Minibinder substitutions against UDP-glucose 4-epimerase

A phenylalanine on a loop of the target, a bacterial UDP-glucose 4-epimerase, lay at the center of this site, surrounded by side chains from two helices of a 68-residue minibinder. All structures here were modelled, and every effect on binding is a prediction, not a measurement.

Target sequence: MKVTATESCKALIELLKSKHGDLMFHQSGGCCDGSSPMCYPLGEFKVGGQDVLIGELVGCPFYMGKAQHTLWQHTDLTIDVVDGRGASFSLEIPEGKRFIVRSEVCAV

Starting binder: GPKEVLKEYGLERMIKKYLKYTKGDVSLKELIIASLQYLIDQGVSDIDVLREAIELAKETYDEFMRQQ

The predicted pose of the binder on its target:
Amino acid sequence: MKVTATESCKALIELLKSKHGDLMFHQSGGCCDGSSPMCYPLGEFKVGGQDVLIGELVGCPFYMGKAQHTLWQHTDLTIDVVDGRGASFSLEIPEGKRFIVRSEVCAV
Amino acid sequence: GPKEVLKEYGLERMIKKYLKYTKGDVSLKELIIASLQYLIDQGVSDIDVLREAIELAKETYDEFMRQQ
Repeated sequence: MKVTATESCKALIELLKSKHGDLMFHQSGGCCDGSSPMCYPLGEFKVGGQDVLIGELVGCPFYMGKAQHTLWQHTDLTIDVVDGRGASFSLEIPEGKRFIVRSEVCAV
Repeated sequence: GPKEVLKEYGLERMIKKYLKYTKGDVSLKELIIASLQYLIDQGVSDIDVLREAIELAKETYDEFMRQQ
């Protein structure tokens, strides 16, 4: 499993870094259509033993829960951004944007 | 206890930032859902903690709305 960002996503991440400093991402738990990436200031969201570091987006660590990683380990994630409103307390909300995940099954 | 756990997760600070970001353009229901999702995503499963989070969101929301 690997995680990457589109060019528009990278641009939003750079903007959020300029406003909030260092960032982190956590893939919210969910099922087939309810899971989205959440963006928080680095150090505010508690990363615990139940989380796995998947990679980085623009130098910002991207985490996922262990159970979800086990279920999804044969997929690659592309993080994109659309107009809309992010979920929970995610930092893109004031920007009128929403992070989304596009997933692809890796070769077997 | 539950209140101490919520303090360690910084929930009140996150709620206050969120209400400020949105300028109160959220319902109490939406705030409660956001708060619970934030805690559950961090591995919180203790029902007493989740119940206390609902109360904290209500109290913080009411205080914010009185000051508008």

That residue, target Phe89, touched Leu11, Met14 and Tyr18 of binder helix 2 and Leu31, Ala34, Ser35 and Tyr38 of helix 3. Nearby, the target offered the rings of Tyr40 and Phe45 and the charges of Glu44 and Lys46. Each substitution was made in the binder and compared with the best design so far.

The first design carried Met14Arg in helix 2, where the methionine had rested against target Tyr40, Glu44 and Phe89. Predicted binding was essentially unchanged. The arginine formed a salt bridge with Glu44 and stayed on Phe89 but left Tyr40, so the new charge pair may only have repaid the lost packing. Met14 was retained.

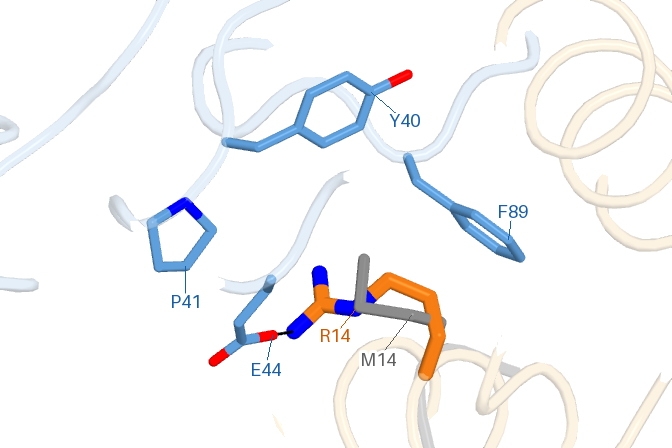
Met14Arg beside target Tyr40, Glu44 and Phe89, with the old side chain gray, the new one orange and target residues blue. Only one of the repeated predictions is pictured each time, with dashes for its possible hydrogen bonds; the text counts only contacts that most of the models share.

Tyr38Trp replaced a helix 3 tyrosine that touched target Tyr40, Phe45 and Phe89 and hydrogen bonded to the backbone of Glu44. The result was a predicted gain, and this became the best design so far. Tryptophan kept those aromatic neighbors and lay against Glu44 without the hydrogen bond. Its broader ring probably covered this aromatic patch well enough to outweigh the missing bond.

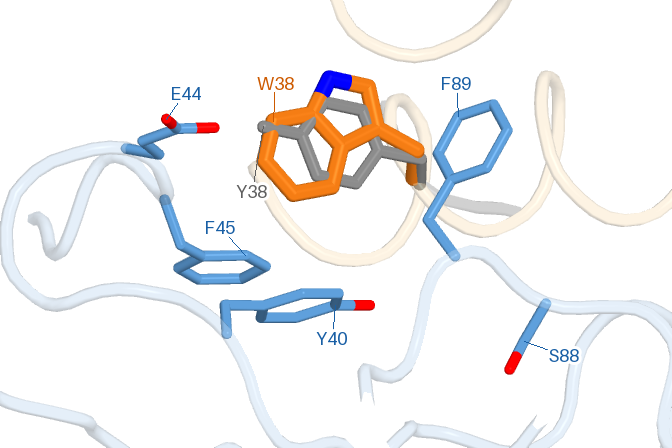
Tyr38Trp among target Tyr40, Glu44, Phe45 and Phe89.

Ser35Tyr, also in helix 3, changed a serine that only grazed target Phe89. It brought a predicted loss and was dropped. The tyrosine did reach Phe89, but binder Leu11 lost that ring and binder Trp38 lost target Glu44. The added bulk seemed to displace packing that was already in place.

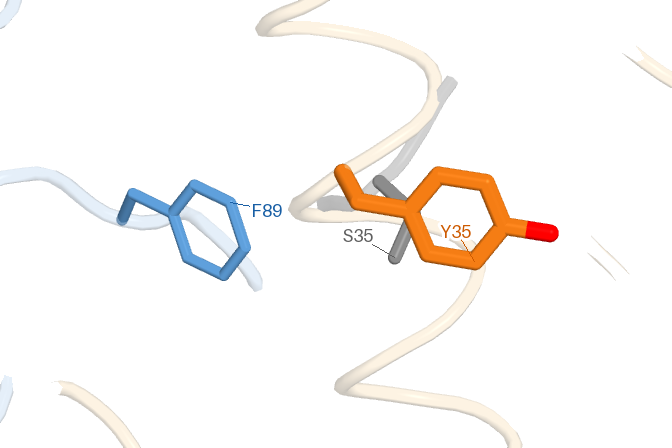
Ser35Tyr next to target Phe89.

In helix 2, Ile15Phe replaced another residue with only a glancing contact on target Phe89. The prediction held level, and Ile15 stayed. The new ring settled against Phe89, and binder Gln37 reached target Cys32. There was apparently room for a ring here, though the closer contact brought no evident benefit.

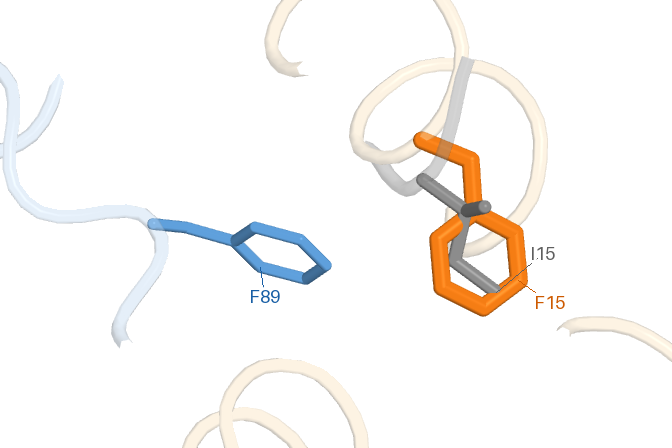
Ile15Phe next to target Phe89.

Ser35Phe returned to the helix 3 serine at the fringe of target Phe89. The predicted loss was large, and serine was kept. As with tyrosine, the ring met Phe89 while binder Leu11 came off it and binder Trp38 came off target Glu44. Crowding was again the likely cause, although the contacts did not explain why phenylalanine fared worse than tyrosine.

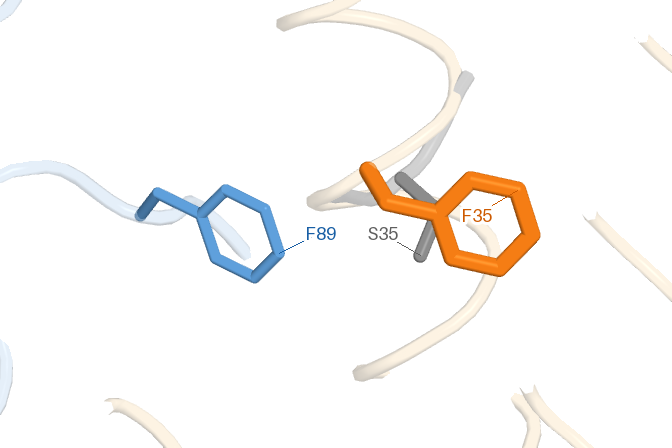
Ser35Phe alongside target Phe89.

Gln42Asn shortened a helix 3 side chain that lay on target Phe45 and hydrogen bonded to the backbone of Lys46. A predicted loss followed, so glutamine remained. Asparagine still touched Phe45 but made no such bond. With one methylene fewer, the same amide probably could not reach the target backbone.

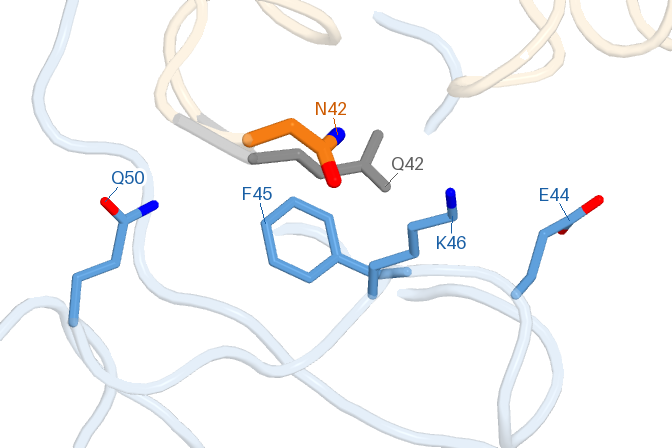
Gln42Asn with target Glu44, Phe45, Lys46 and Gln50.

Ala34Leu enlarged the helix 3 alanine that sat against target Ser88 and Phe89. This design showed a predicted loss and was set aside. Leucine touched the same residues, and some contacts appeared elsewhere, but binder Glu30 lost target Arg85 and Ala87, and binder Tyr21 lost target His20. A larger side chain may have shifted the way helix 3 sat on the loop.

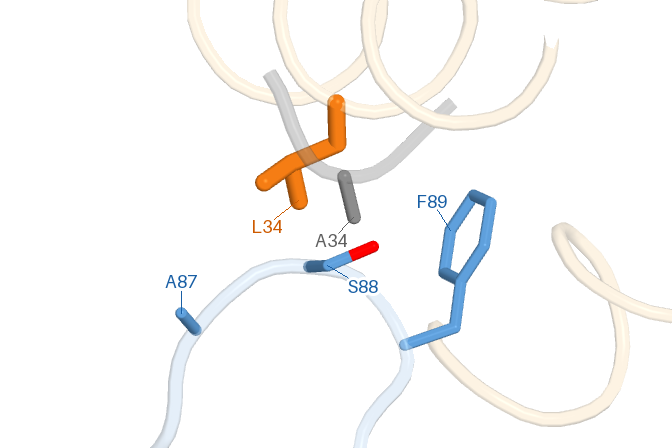
Ala34Leu facing target Ala87, Ser88 and Phe89.

In helix 1, Tyr9Trp exchanged the ring that leaned on target Lys46. There was neither a predicted gain nor a loss, and Tyr9 stayed. Tryptophan also leaned on Lys46. Helix 2 picked up contacts with target Tyr40, Leu91 and Pro94 while binder Trp38 gave up target Glu44 and Phe45, changes that perhaps cancelled.

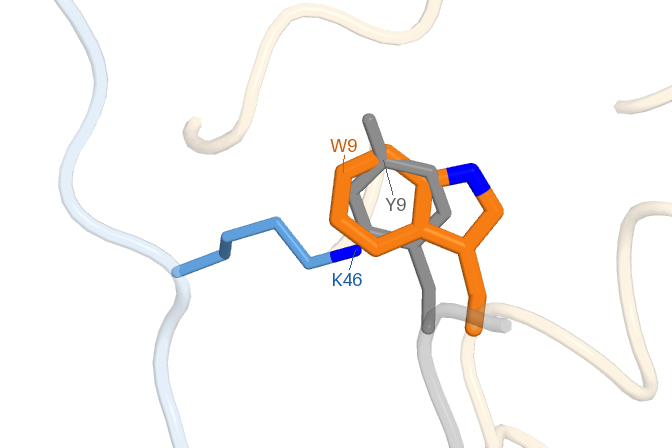
Tyr9Trp beside target Lys46.

Ser35Arg put a long, charged side chain where the helix 3 serine had just brushed target Phe89. It produced a large predicted loss and was discarded. The binder could no longer be placed reliably on the target, so there were no new contacts to read. Together with the two aromatic substitutions, this suggested that position 35 had little room to spare.

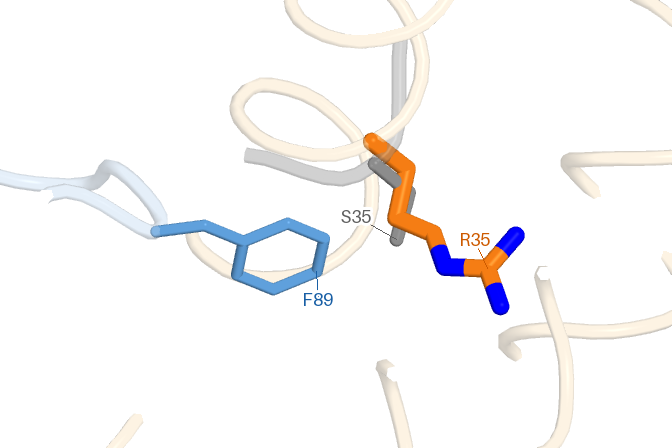
Ser35Arg with target Phe89.

Tyr21Phe removed the hydroxyl from a helix 2 tyrosine that hydrogen bonded to target His20 and Glu95 and rested on His20 and Pro94. Predicted binding stayed about the same, and tyrosine was retained. Phenylalanine kept only the Pro94 contact. The hydrogen bonds apparently added little, as often happens where water can satisfy the same groups.

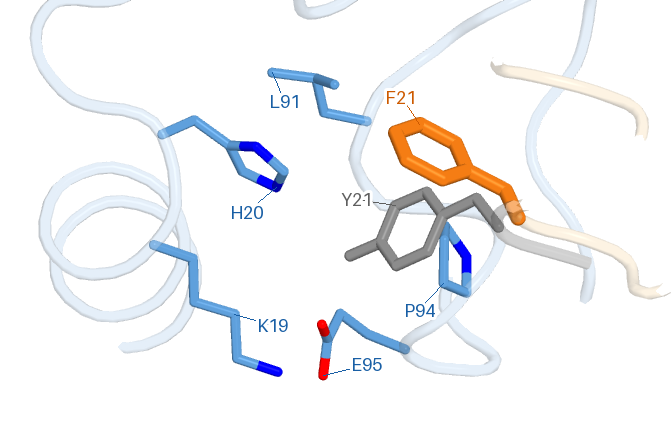
Tyr21Phe near target His20, Leu91, Pro94 and Glu95.

Asp41Ala trimmed a helix 3 aspartate that touched target Ser28 and Phe45 and hydrogen bonded to Ser28 and the backbone of Gly29. It gave a predicted gain and joined Trp38 in the best design so far. Alanine touched only Phe45. Binder Tyr18 gained target Pro94 and binder Tyr21 gained target Leu91, while contacts with target Cys31 and a salt bridge from binder Asp25 to target Arg85 disappeared. Stripping water from the carboxylate may have cost more than its hydrogen bonds returned, or the smaller residue may have let the binder settle better.

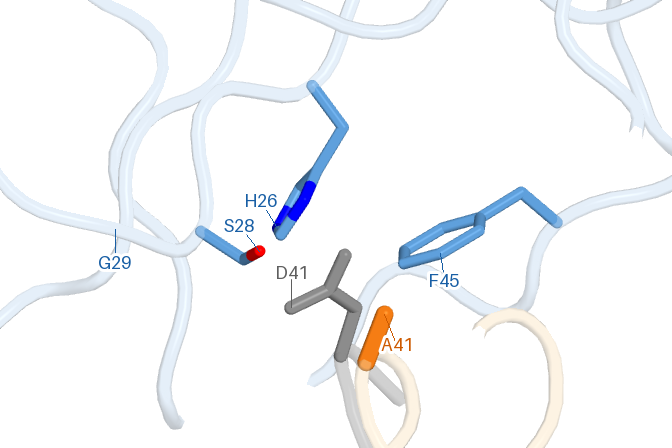
Asp41Ala with target His26, Ser28, Gly29 and Phe45.

Glu8Lys reversed the charge of a helix 1 residue lying against target Lys46. The prediction hardly moved, and Glu8 remained. Lysine made the same contact, which suggested that charge pairing mattered little at this spot.

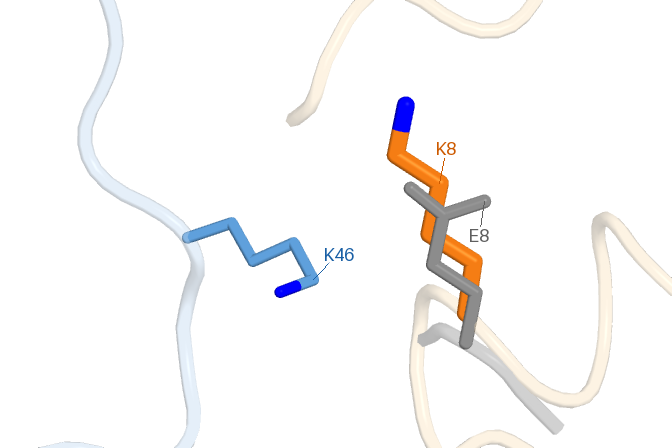
Glu8Lys beside target Lys46.

Ala34Arg revisited the helix 3 alanine on target Ser88 and Phe89. The outcome was a large predicted loss, and alanine was kept. Arginine held those contacts and hydrogen bonded to the backbone of target Gly86 and Ser88, but its charge came close to target Arg85. Binder Tyr18 and Tyr21 also lost their hydrogen bonds to the target backbone. As with leucine, bulk probably disturbed the fit, and repulsion may have deepened the penalty.

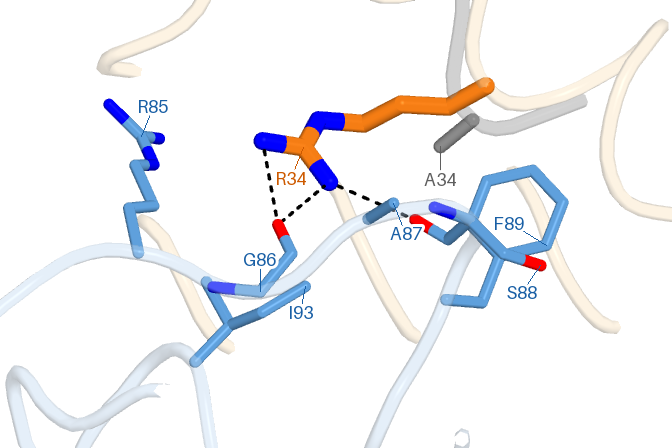
Ala34Arg along the target loop from Arg85 to Phe89.

Leu11Phe altered a helix 2 leucine in contact with target Phe89. It registered a predicted loss and was not carried forward. The phenylalanine found no stable contact with the target. Although binder Leu31 closed on Phe89, binder Arg13 lost its salt bridge to target Glu44, and binder Met14 left Glu44 too. The rigid ring likely could not fit where the branched leucine had.

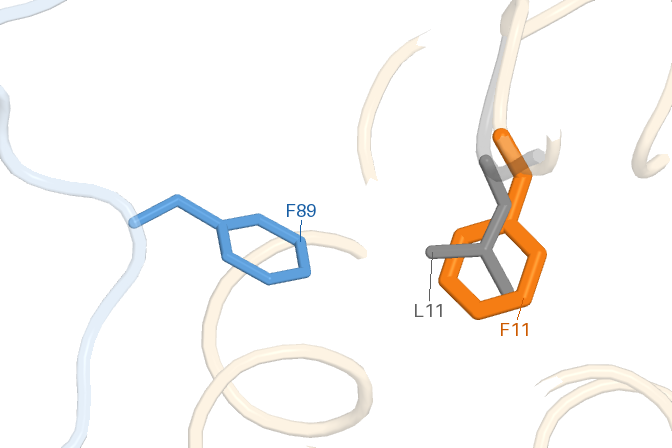
Leu11Phe with target Phe89.

Glu30Lys replaced a helix 3 glutamate that formed a salt bridge with target Arg85 and touched Ala87. No clear change in binding was predicted, so Glu30 stayed. Lysine kept the Ala87 contact, but the salt bridge went, along with the backbone hydrogen bond from binder Asp25 to Arg85. These polar links seemed to contribute little.

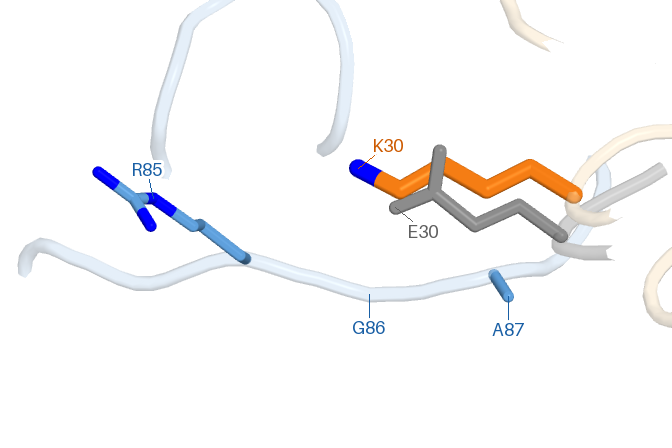
Glu30Lys near target Arg85, Gly86 and Ala87.

Leu31Tyr changed a helix 3 leucine that by then only skimmed target Phe89. A large predicted loss resulted, and leucine was retained. The tyrosine pressed against Phe89, and binder Tyr18 gained a hydrogen bond to the backbone of target Ser90. These contacts did not explain the loss, though a bulky ring with a polar tip might have strained the binder's own packing.

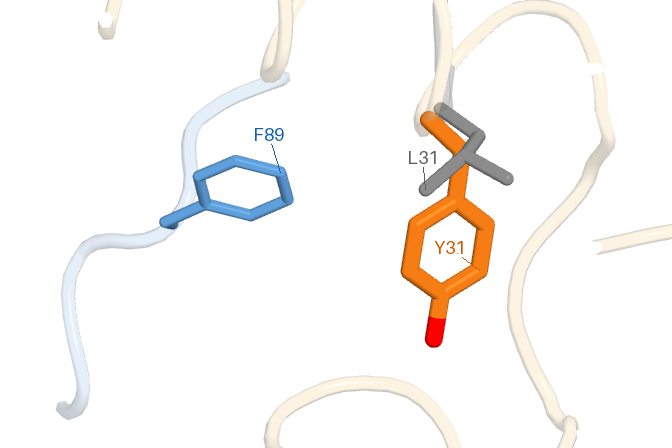
Leu31Tyr next to target Phe89.

Tyr21Arg replaced the helix 2 tyrosine, which now lay on target His20, Leu91 and Pro94 and hydrogen bonded to His20, Glu95 and the Leu91 backbone. The predicted effect was neutral, and Tyr21 remained. Arginine touched His20 and Pro94 without those bonds. As with phenylalanine, simple contact around Pro94 appeared to be enough.

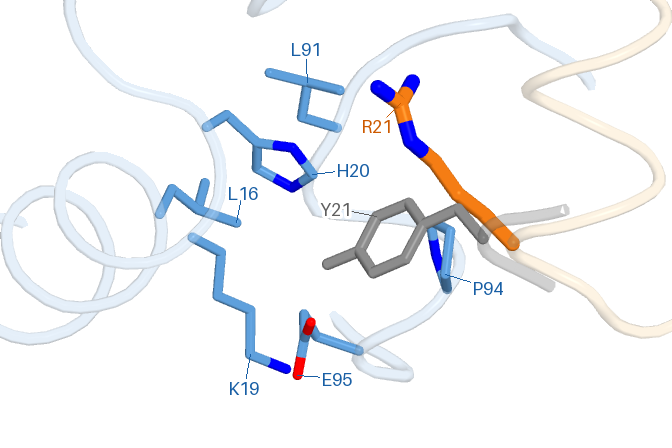
Tyr21Arg among target His20, Leu91, Pro94 and Glu95.

Ile15Met exchanged the helix 2 isoleucine, which at this stage rested against target Phe89. This was a predicted gain, and the substitution was kept. Methionine made only faint contact with Phe89. Binder Tyr18 lost target Pro94 and its hydrogen bond to the Ser88 backbone, and binder Tyr21 lost its hydrogen bond to target His20. The contacts did not account for the gain, but a flexible, unbranched side chain may have suited the helix and its packing better than isoleucine or phenylalanine.

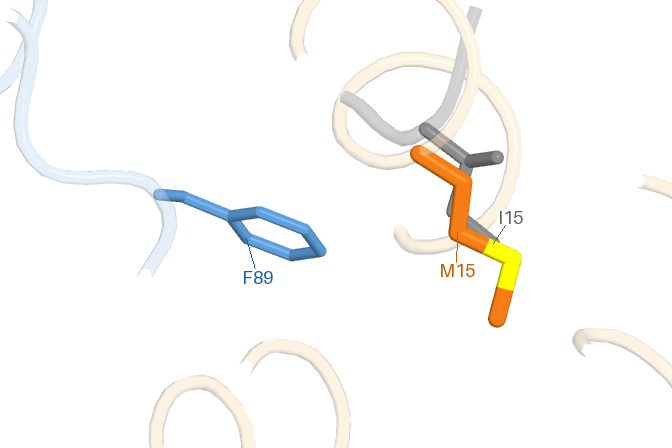
Ile15Met alongside target Phe89.

The best design overall was Ile15Met+Tyr38Trp+Asp41Ala. It showed a large predicted gain over the starting binder, and its interface was modelled with confidence.

Final binder: GPKEVLKEYGLERMMKKYLKYTKGDVSLKELIIASLQWLIAQGVSDIDVLREAIELAKETYDEFMRQQ

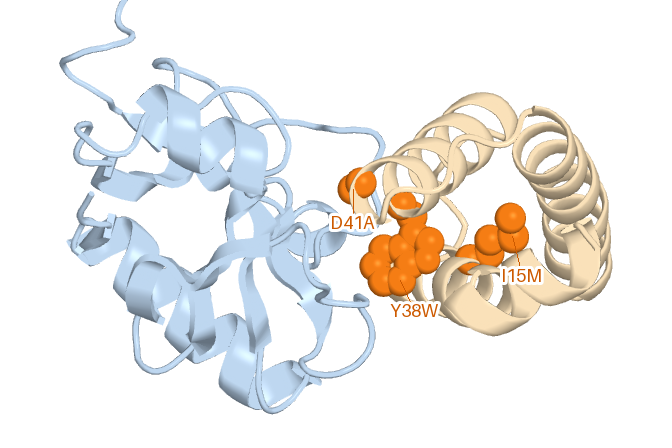
The final complex, with the target pale blue, the binder pale orange and the side chains of binder Met15, Trp38 and Ala41 as orange spheres.

Taken together, the predictions favored a binder that enclosed target Phe89 without crowding it, using Leu11, Met14, Tyr18, Ala34 and Trp38. A broad aromatic at binder position 38 linked that ring to target Tyr40 and Phe45. Beside Phe45, the binder did better with alanine than aspartate at 41, and with a glutamine at 42, long enough to reach the backbone of target Lys46. Methionine was preferred at 15, despite its faint contact.

Binder Arg13 and Lys17 paired with target Glu44, though neither was varied, while binder positions 8, 9, 14, 21 and 30 tolerated the substitutions tried. What the predictions disfavored most was added bulk around target Phe89, in the form of aromatic rings at binder positions 11, 31 and 35, leucine at 34, or arginine at 34 or 35. They favored keeping leucine at 11 and 31 and small side chains at 34 and 35.